The starting design is a 71-residue helical minibinder for which modelling finds no reliable placement on its target, a MerR family transcriptional regulator from Actinomycetes (possibly a single domain of it). Every structure described here, like every gain, loss or tie in binding, is a computational estimate rather than a measurement.

Target sequence: MRIGELARRAGVSTRALRYYEEQGLLHPQRTVHGHRDYPESAVSRVALIRQLYAAGLTSRLIFAVLPAIDARHLEPALLRRLLDERAGIHLKLAELQEKGRRLDMLIERATQPSAEPCPALLDSAPHGPSPTRRRGGRHSASDNTSG

Starting binder: GESFKEKMIRQAEEWLREIEEIARRSGSELSREAAELARELLREMRESSEEEASVLLILIELLLNAVKQMQ

Backbone model:
């Protein structure tokens, strides 16, 4: 069947089917005209992939799990490796969330009308990683006084 | 009686309890993460069609069997 009919029967978009192919989860054949061609079994396969995504699995985990579902057997060593990868993703997510929290606190301080100003003495220490621009003595821009 | 989906939910709850017990006794990070995933799959089962729930039940069984083999 063509990609449009598979999408309709499996309850997904054609964009989702192309994404599944890119992730190595779905392997269409090609017609002589280069069109994607899918067997009848692809309908149940796509529905399975959709459900595993809905359960929160990543593409990499789904790729490893599909053969295990077919065999009704998941090797503990494979599970260990995949859950280690999932844990690494979670650590990166926690790192990004912490950076977001720090930014939120900086915004909150900057918008508080009664808060003391940021301690300018240390926060205004030598600026930027690059020195001030020089000209002849190239440091003339280090302290601009515009009142 | 109980619907087929309700029987699957009850089976998944039993398998989740087993995974959680293994995680608690072993203290392993892998078993704990498997229990977290199984708990999420069970939540998805409750919101899913009967056909969808049967797929998620298979995955919970596979998680249980895998963590049992690590003991």
């Amino acid at each position: 069947m063509r990609i449009g009919e598979l999408a309709r029967r499996a309850g997904v978009s054609t964009r989702a089917l192309r994404y599944y192919e890119e992730q190595g989860l779905l392997h269409p054949q090609r017609t002589v005209h280069g069109h994607r061609d899918y067997p009848e079994s692809a309908v149940s396969r796509v529905a399975l992939i959709r459900q595993l995504y809905a359960a929160g699995l990543t593409s990499r985990l789904i790729f490893a799990v599909l053969p295990a579902i077919d065999a009704r057997h998941l090797e503990p060593a494979l599970l260990r490796r995949l859950l280690d990868e999932r844990a690494g993703i979670h650590l990166k997510l926690a790192e990004l969330q912490e950076k977001g929290r720090r930014l939120d606190m900086l915004i909150e301080r900057a918008t508080q009308p009664s808060a003391e100003p940021c301690p300018a003495l240390l926060d205004s220490a030598p600026h930027g990683p690059s020195p001030t621009r020089r000209r002849g003595g190239r440091h003339s821009a280090s302290d601009n006084t515009s009142g | 009686g109980e619907s087929f989906k309700e029987k699957m939910i009850r089976q998944a709850e039993e398998w989740l309890r087993e995974i959680e017990e293994i995680a608690r006794r072993s203290g392993s990070e892998l078993s704990r993460e498997a229990a977290e995933l199984a708990r999420e799959l069970l939540r998805e089962m409750r919101e899913s069609s009967e056909e969808e729930a049967s797929v998620l039940l298979i995955l919970i069984e596979l998680l249980l069997n895998a963590v049992k083999q690590m003991q």

The first round pairs N65D with M70A in the binder's third helix, and the variant is predicted to be strongly affinity-enhancing. A defined pose emerges, with Asp65 hydrogen-bonding to His73 and the Leu74 backbone in a target loop, and Ala70 resting against target Pro76. The mutations' separate shares are unknown, and both pass into the incumbent, the best design so far.

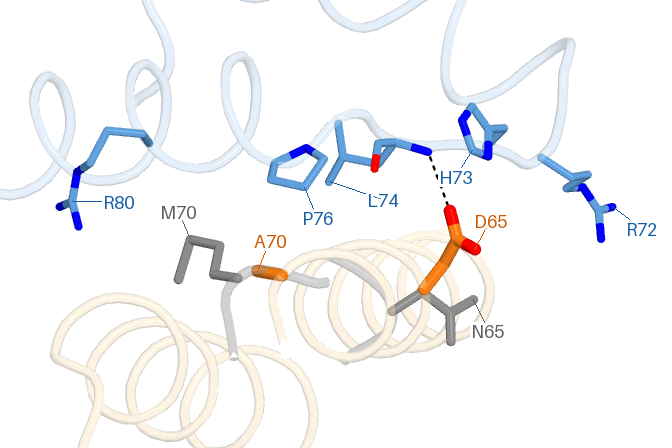
N65D and M70A near target His73, Leu74 and Pro76, with old side chains gray, new ones orange and target residues blue. Each close-up shows one of several predicted models, with close polar atoms joined by dashes; some don't hold up in repeat predictions, and the text doesn't count them.

As far as predicted binding goes, the next combination, A34G, V55N and L63I, is beneficial, and all three are retained. In the third helix, Asn55 keeps valine's contact with target Leu48 and adds a hydrogen bond to target Gln51, while Ile63 meets target Leu79 as leucine did. Gly34, in the second helix, only grazes target Leu83. Elsewhere, binder Leu30 reaches target Pro76, binder Glu36 pairs with target Arg86, and binder Glu51 hydrogen-bonds to target Ser44.

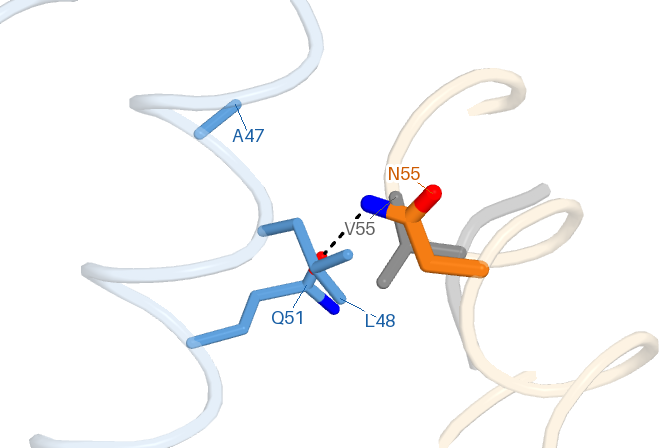
V55N beside target Ala47, Leu48 and Gln51.

According to the prediction, E52K, N55E and L62V together make the binder worse at holding the target. Along the third helix, lysine forfeits Glu52's salt bridge to target Arg50, and glutamate loses Asn55's hydrogen bond to target Gln51. Leu62 had nestled among target Ile69, Arg72, His73 and Leu74, but valine falls short of Ile69 and His73. Any of these losses could contribute.

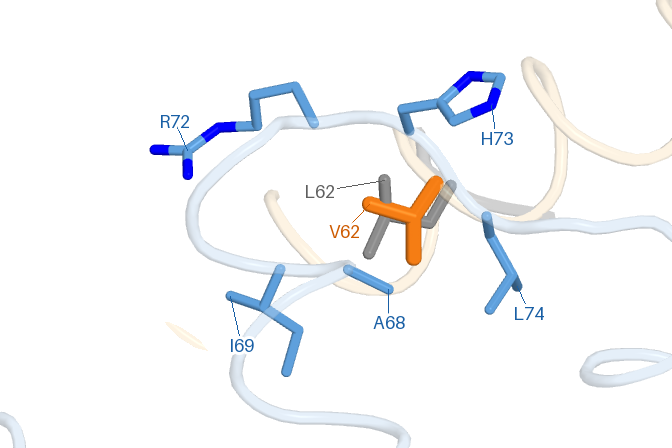
L62V among target Ile69, Arg72, His73 and Leu74.

When L62A alone is compared with the incumbent, the predicted advantage lies with the incumbent. Alanine reaches only target Leu74, and binder Ile58 shifts from target Arg72 to Ile69. A methyl group is probably too small to fill this site.

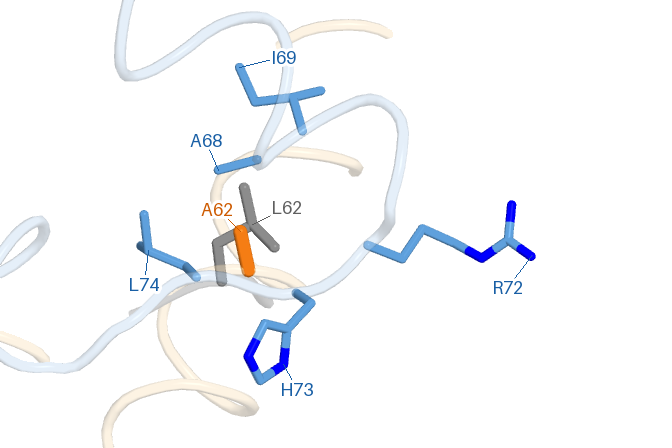
L62A facing target Ile69, Arg72, His73 and Leu74.

The variant carrying L62F and I63V is predicted to be strongly affinity-lowering. One mutation enlarges the side chain against the target loop and the other shortens its neighbor at target Leu79. With no reliable pose remaining, their effects cannot be separated.

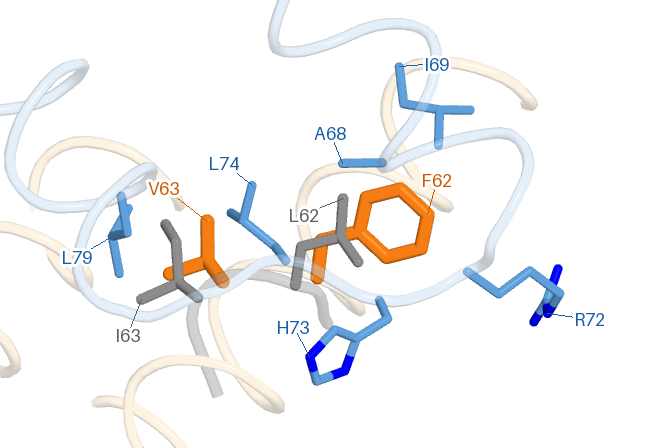
L62F and I63V near target Ile69, Arg72, Leu74 and Leu79.

For modelled binding, L62H is highly detrimental. The binder again lacks a dependable placement, perhaps because a rigid, polar ring poorly replaces leucine against target Ile69 and Leu74.

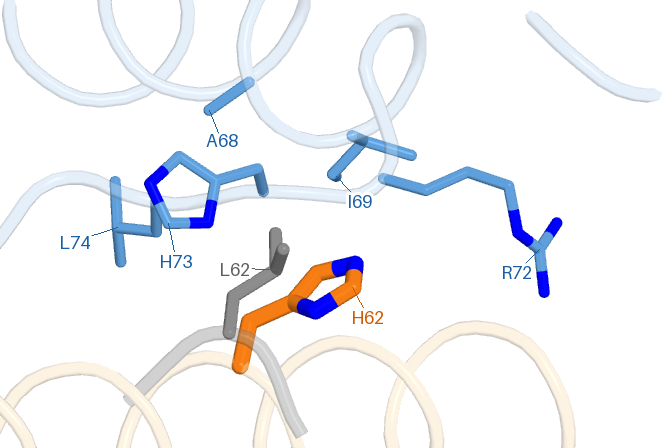
L62H with target Ile69, Arg72, His73 and Leu74.

The prediction for E51I, earlier in the third helix, is a binder better at holding the target, and this becomes the incumbent. Isoleucine trades glutamate's hydrogen bond to target Ser44 for nonpolar contact with the same residue, and binder Asn55 gains a hydrogen bond to that serine's backbone. Removing a charge may let the helices settle together more favorably.

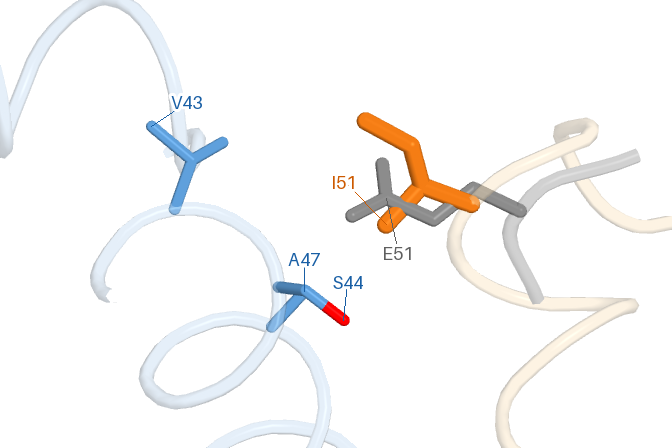
E51I opposite target Val43, Ser44 and Ala47.

Between D65L and the incumbent, the computed advantage goes to the incumbent by a wide margin. Leucine cannot accept aspartate's hydrogen bonds from target His73 and Leu74, and finds no lasting contact. Salt bridges from binder Glu33 to target Arg80 and from binder Glu61 to target Arg72 also disappear, suggesting that Asp65 helps position the wider interface.

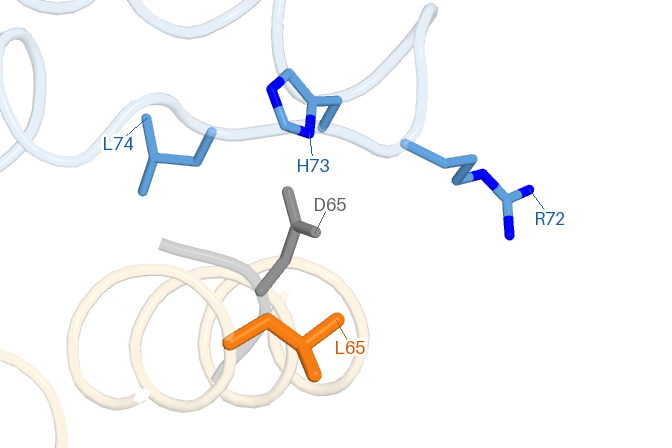
D65L beside target Arg72, His73 and Leu74.

Variant E52D is classed by the prediction as strongly affinity-lowering. Locally it looks sound: aspartate preserves the backbone hydrogen bond and packing with target Gln51, and forms a salt bridge to target Arg50 that the present incumbent lacks. Farther along, however, binder Asp65 loses its bonds to the target loop and binder Gln69 leaves target His73. The shorter side chain may pull the helix out of position.

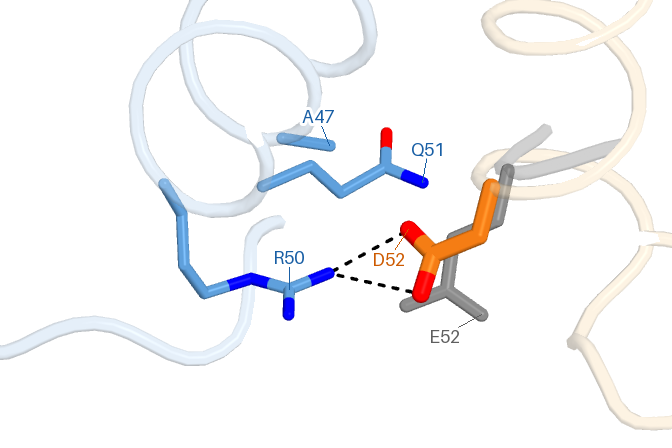
E52D near target Ala47, Arg50 and Gln51.

In terms of expected binding, G34A, which restores the starting residue, is very detrimental. Glycine skims target Leu83, and alanine merely adds a faint touch on target Leu79. Space may be tight here, but the contacts do not explain so large a loss.

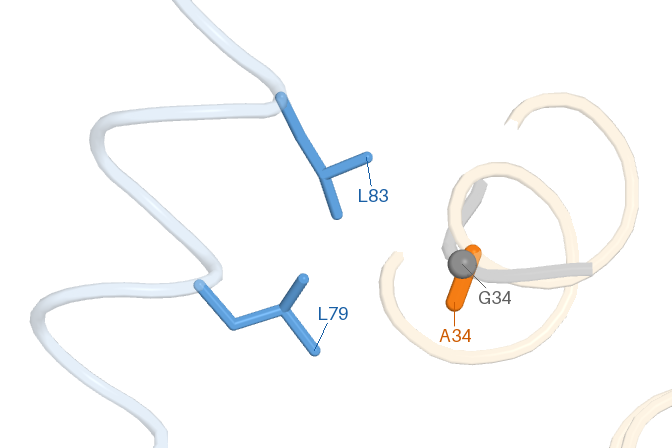
G34A next to target Leu79 and Leu83.

Together, E61N and A66N are predicted to leave the binder much worse at holding the target. Neutral Asn61 gives up the salt bridge to target Arg72. Asn66 hydrogen-bonds to the target's Leu74 backbone, but puts a polar group where alanine lay against target Leu74 and Leu79. The binder also loses contacts with target Ser44 and Arg80, and neither mutation can be singled out.

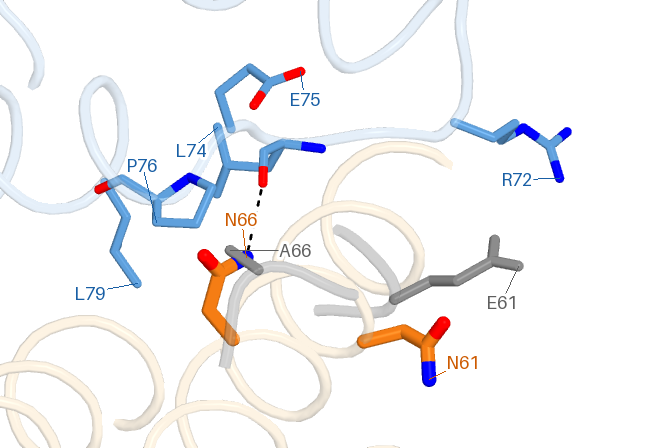
A66N and E61N near target Arg72, Leu74 and Leu79.

In the round testing L30A, E61F and A66L, the prediction heavily favors the incumbent. No reliable pose survives. The mutations shrink a second-helix leucine that covered target Pro76, Leu79 and Arg80, remove the charge paired with target Arg72, and add bulk at binder position 66, each a plausible liability.

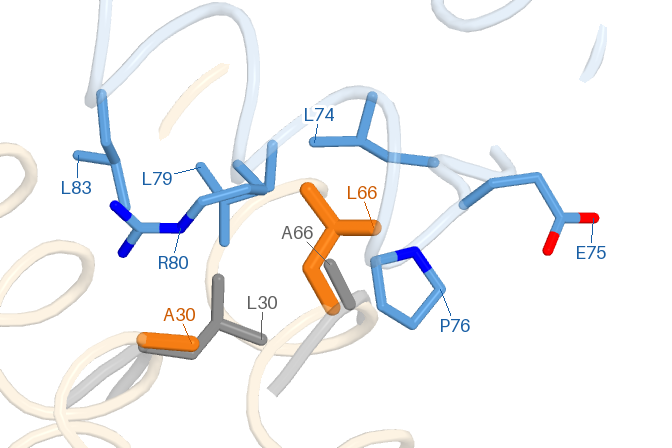
A66L and L30A, laid onto the earlier design's pose, near target Leu74, Pro76, Leu79 and Arg80.

On its own, L62F is predicted to be strongly affinity-lowering. The ring still meets target Ile69, Arg72 and Leu74, exchanging His73 for Ala68, but binder Ile58 and Leu59 lose their hold on target Arg72 and Ile69, respectively. Considered alongside valine, alanine and histidine, this suggests a site that needs leucine's shape as well as its hydrophobicity.

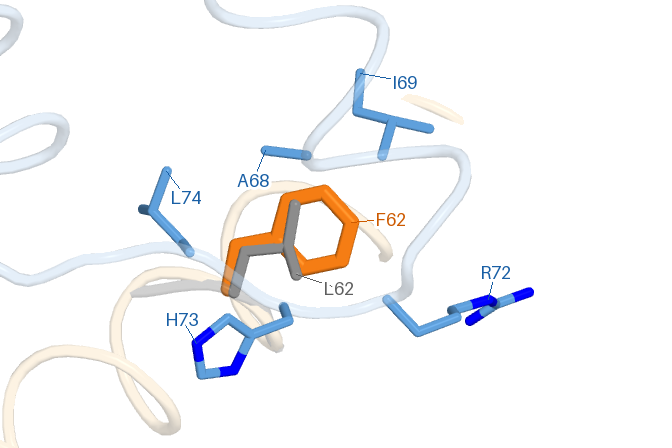
L62F among target Ala68, Ile69, Arg72 and Leu74.

Where predicted binding is concerned, pairing D65M with Q69M is severely detrimental. The model no longer settles on a placement. Binder Gln69, near the end of the third helix, had lain against target His73 and Pro76 and, like Asp65, bonded to the target's Leu74 backbone. Methionines are poor substitutes for such polar partners.

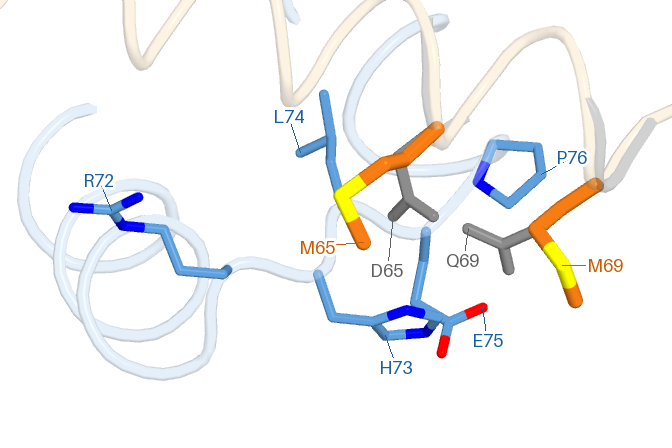
Q69M and D65M, laid onto the earlier design's pose, beside target His73, Leu74 and Pro76.

According to the model, E52V, L59K and D65E make the binder far worse at holding the target. The pose becomes uncertain. Valine replaces the glutamate lying along target Gln51, lysine puts a charge where binder Leu59 met target Ile69, and Glu65 lengthens the acid facing the loop. Their individual costs remain unresolved.

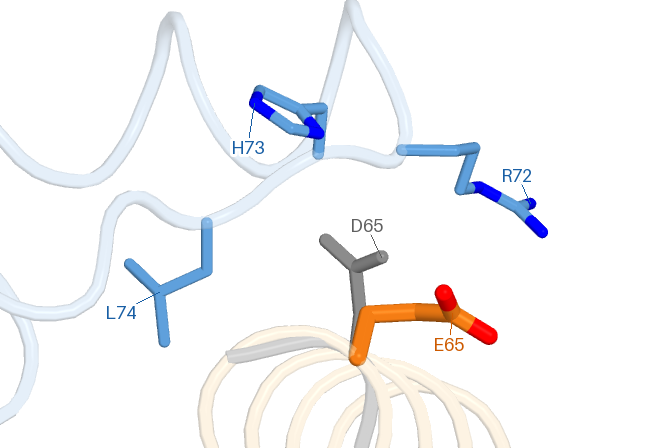
D65E, laid onto the earlier design's pose, near target Arg72, His73 and Leu74.

Against a variant with L30K, L37F and L62A, the incumbent holds a large predicted advantage. No trustworthy pose results. L62A was already unfavorable alone. In the second helix, Lys30 might additionally repel target Arg80, and phenylalanine might crowd the place where binder Leu37 met target Leu83 and Arg86.

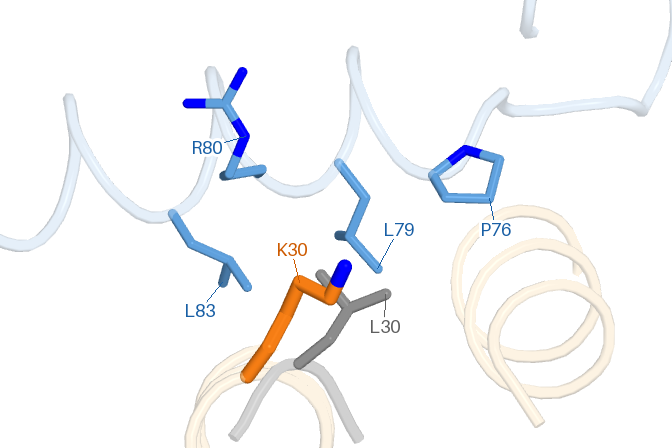
L30K with target Pro76, Leu79, Arg80 and Leu83.

Variant Q69R is predicted to be roughly affinity-preserving, and the incumbent stays. Arginine maintains contact with target His73 and Pro76 but drops glutamine's bond to the target's Leu74 backbone. It hydrogen-bonds to His73 while binder Asp65 ceases to, which may partly offset the losses.

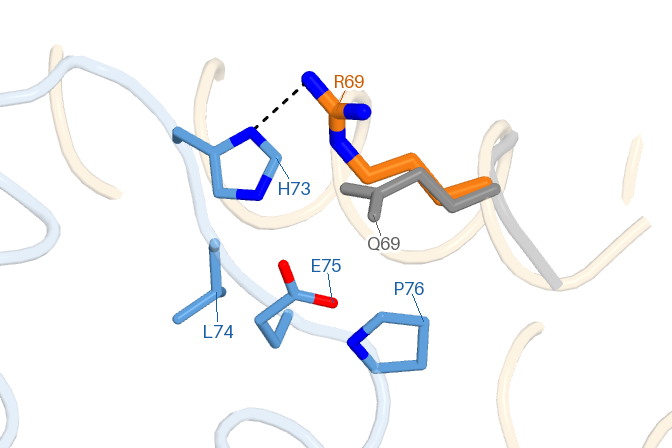
Q69R beside target His73, Leu74 and Pro76.

As far as computed binding goes, F4E is about neutral and is not adopted. Neither side chain at this first-helix position makes sustained contact with the target, which probably explains why such different chemistry matters so little.

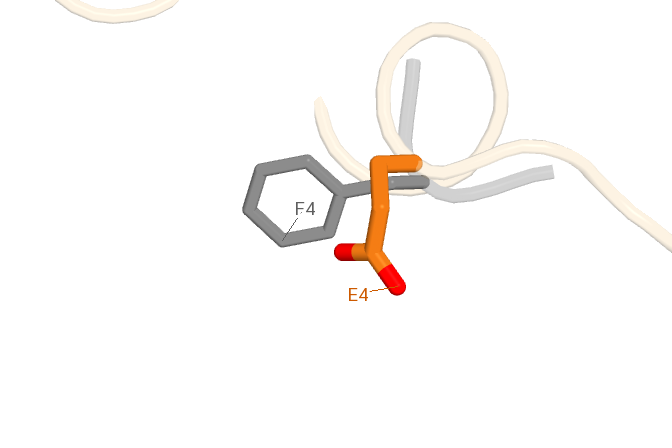
F4E, with no target residue close enough to be drawn.

With L59Y, the binder is expected to be worse at holding the target. Leucine sat against target Ile69, whereas tyrosine only brushes target Leu48, Gln51, Leu52 and Ile69. Binder Ile51 loses contact with target Ser44, and binder Asn55 loses its bond to that serine's backbone, so the ring may prop the helices apart.

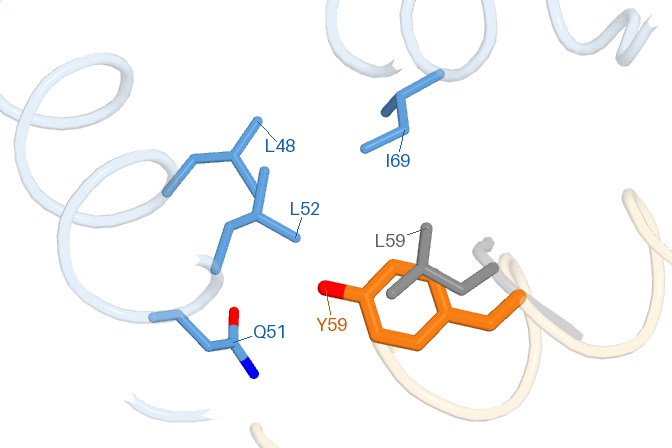
L59Y near target Leu48, Gln51, Leu52 and Ile69.

The best design overall is therefore the incumbent established by E51I, which also carries A34G, V55N, L63I, N65D and M70A. Its modelled interface is confident, and it is predicted to bind far better than the start.

Final binder: GESFKEKMIRQAEEWLREIEEIARRSGSELSREGAELARELLREMRESSEIEASNLLILIELILDAVKQAQ

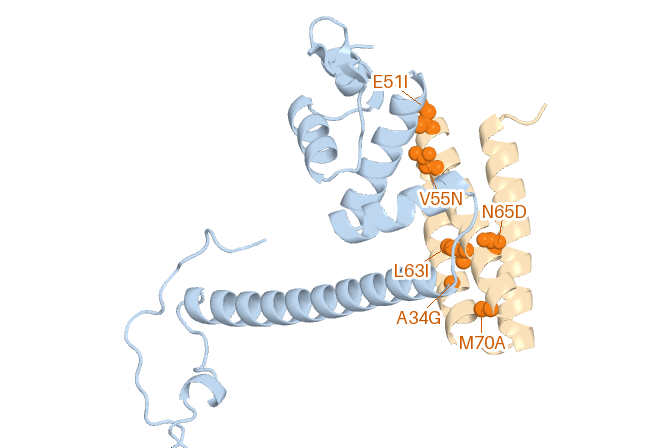
The whole final complex, with the target pale blue, the binder pale orange and side chains that differ from the start as orange spheres.

For this target, the predictions favor a binder whose third helix presents closely fitted aliphatic side chains: Leu62 among target Ile69, Arg72, His73 and Leu74, Leu59 against target Ile69, and Ile51 against target Ser44. Binder Ile58, Ile63 and the small Ala66 and Ala70 extend this surface, though none is tested alone. The favored polar groups are Asp65 at the target loop and glutamate rather than aspartate at binder position 52. They are accompanied by binder Asn55, bonding to target Ser44 and Gln51, and binder Glu61, pairing with target Arg72. From the second helix, Leu30, Glu33 and Leu37 cover the target stretch from Pro76 to Arg86, with glycine preferred at position 34.

The predictions disfavor rings at binder positions 59 and 62, a shortened side chain at 62, a hydrophobic replacement at 65 and even a methyl group at 34. They tolerate arginine at binder position 69 and glutamate at 4. A new salt bridge or hydrogen bond does not by itself raise predicted affinity, and is best judged by whether the rest of the interface stays in place.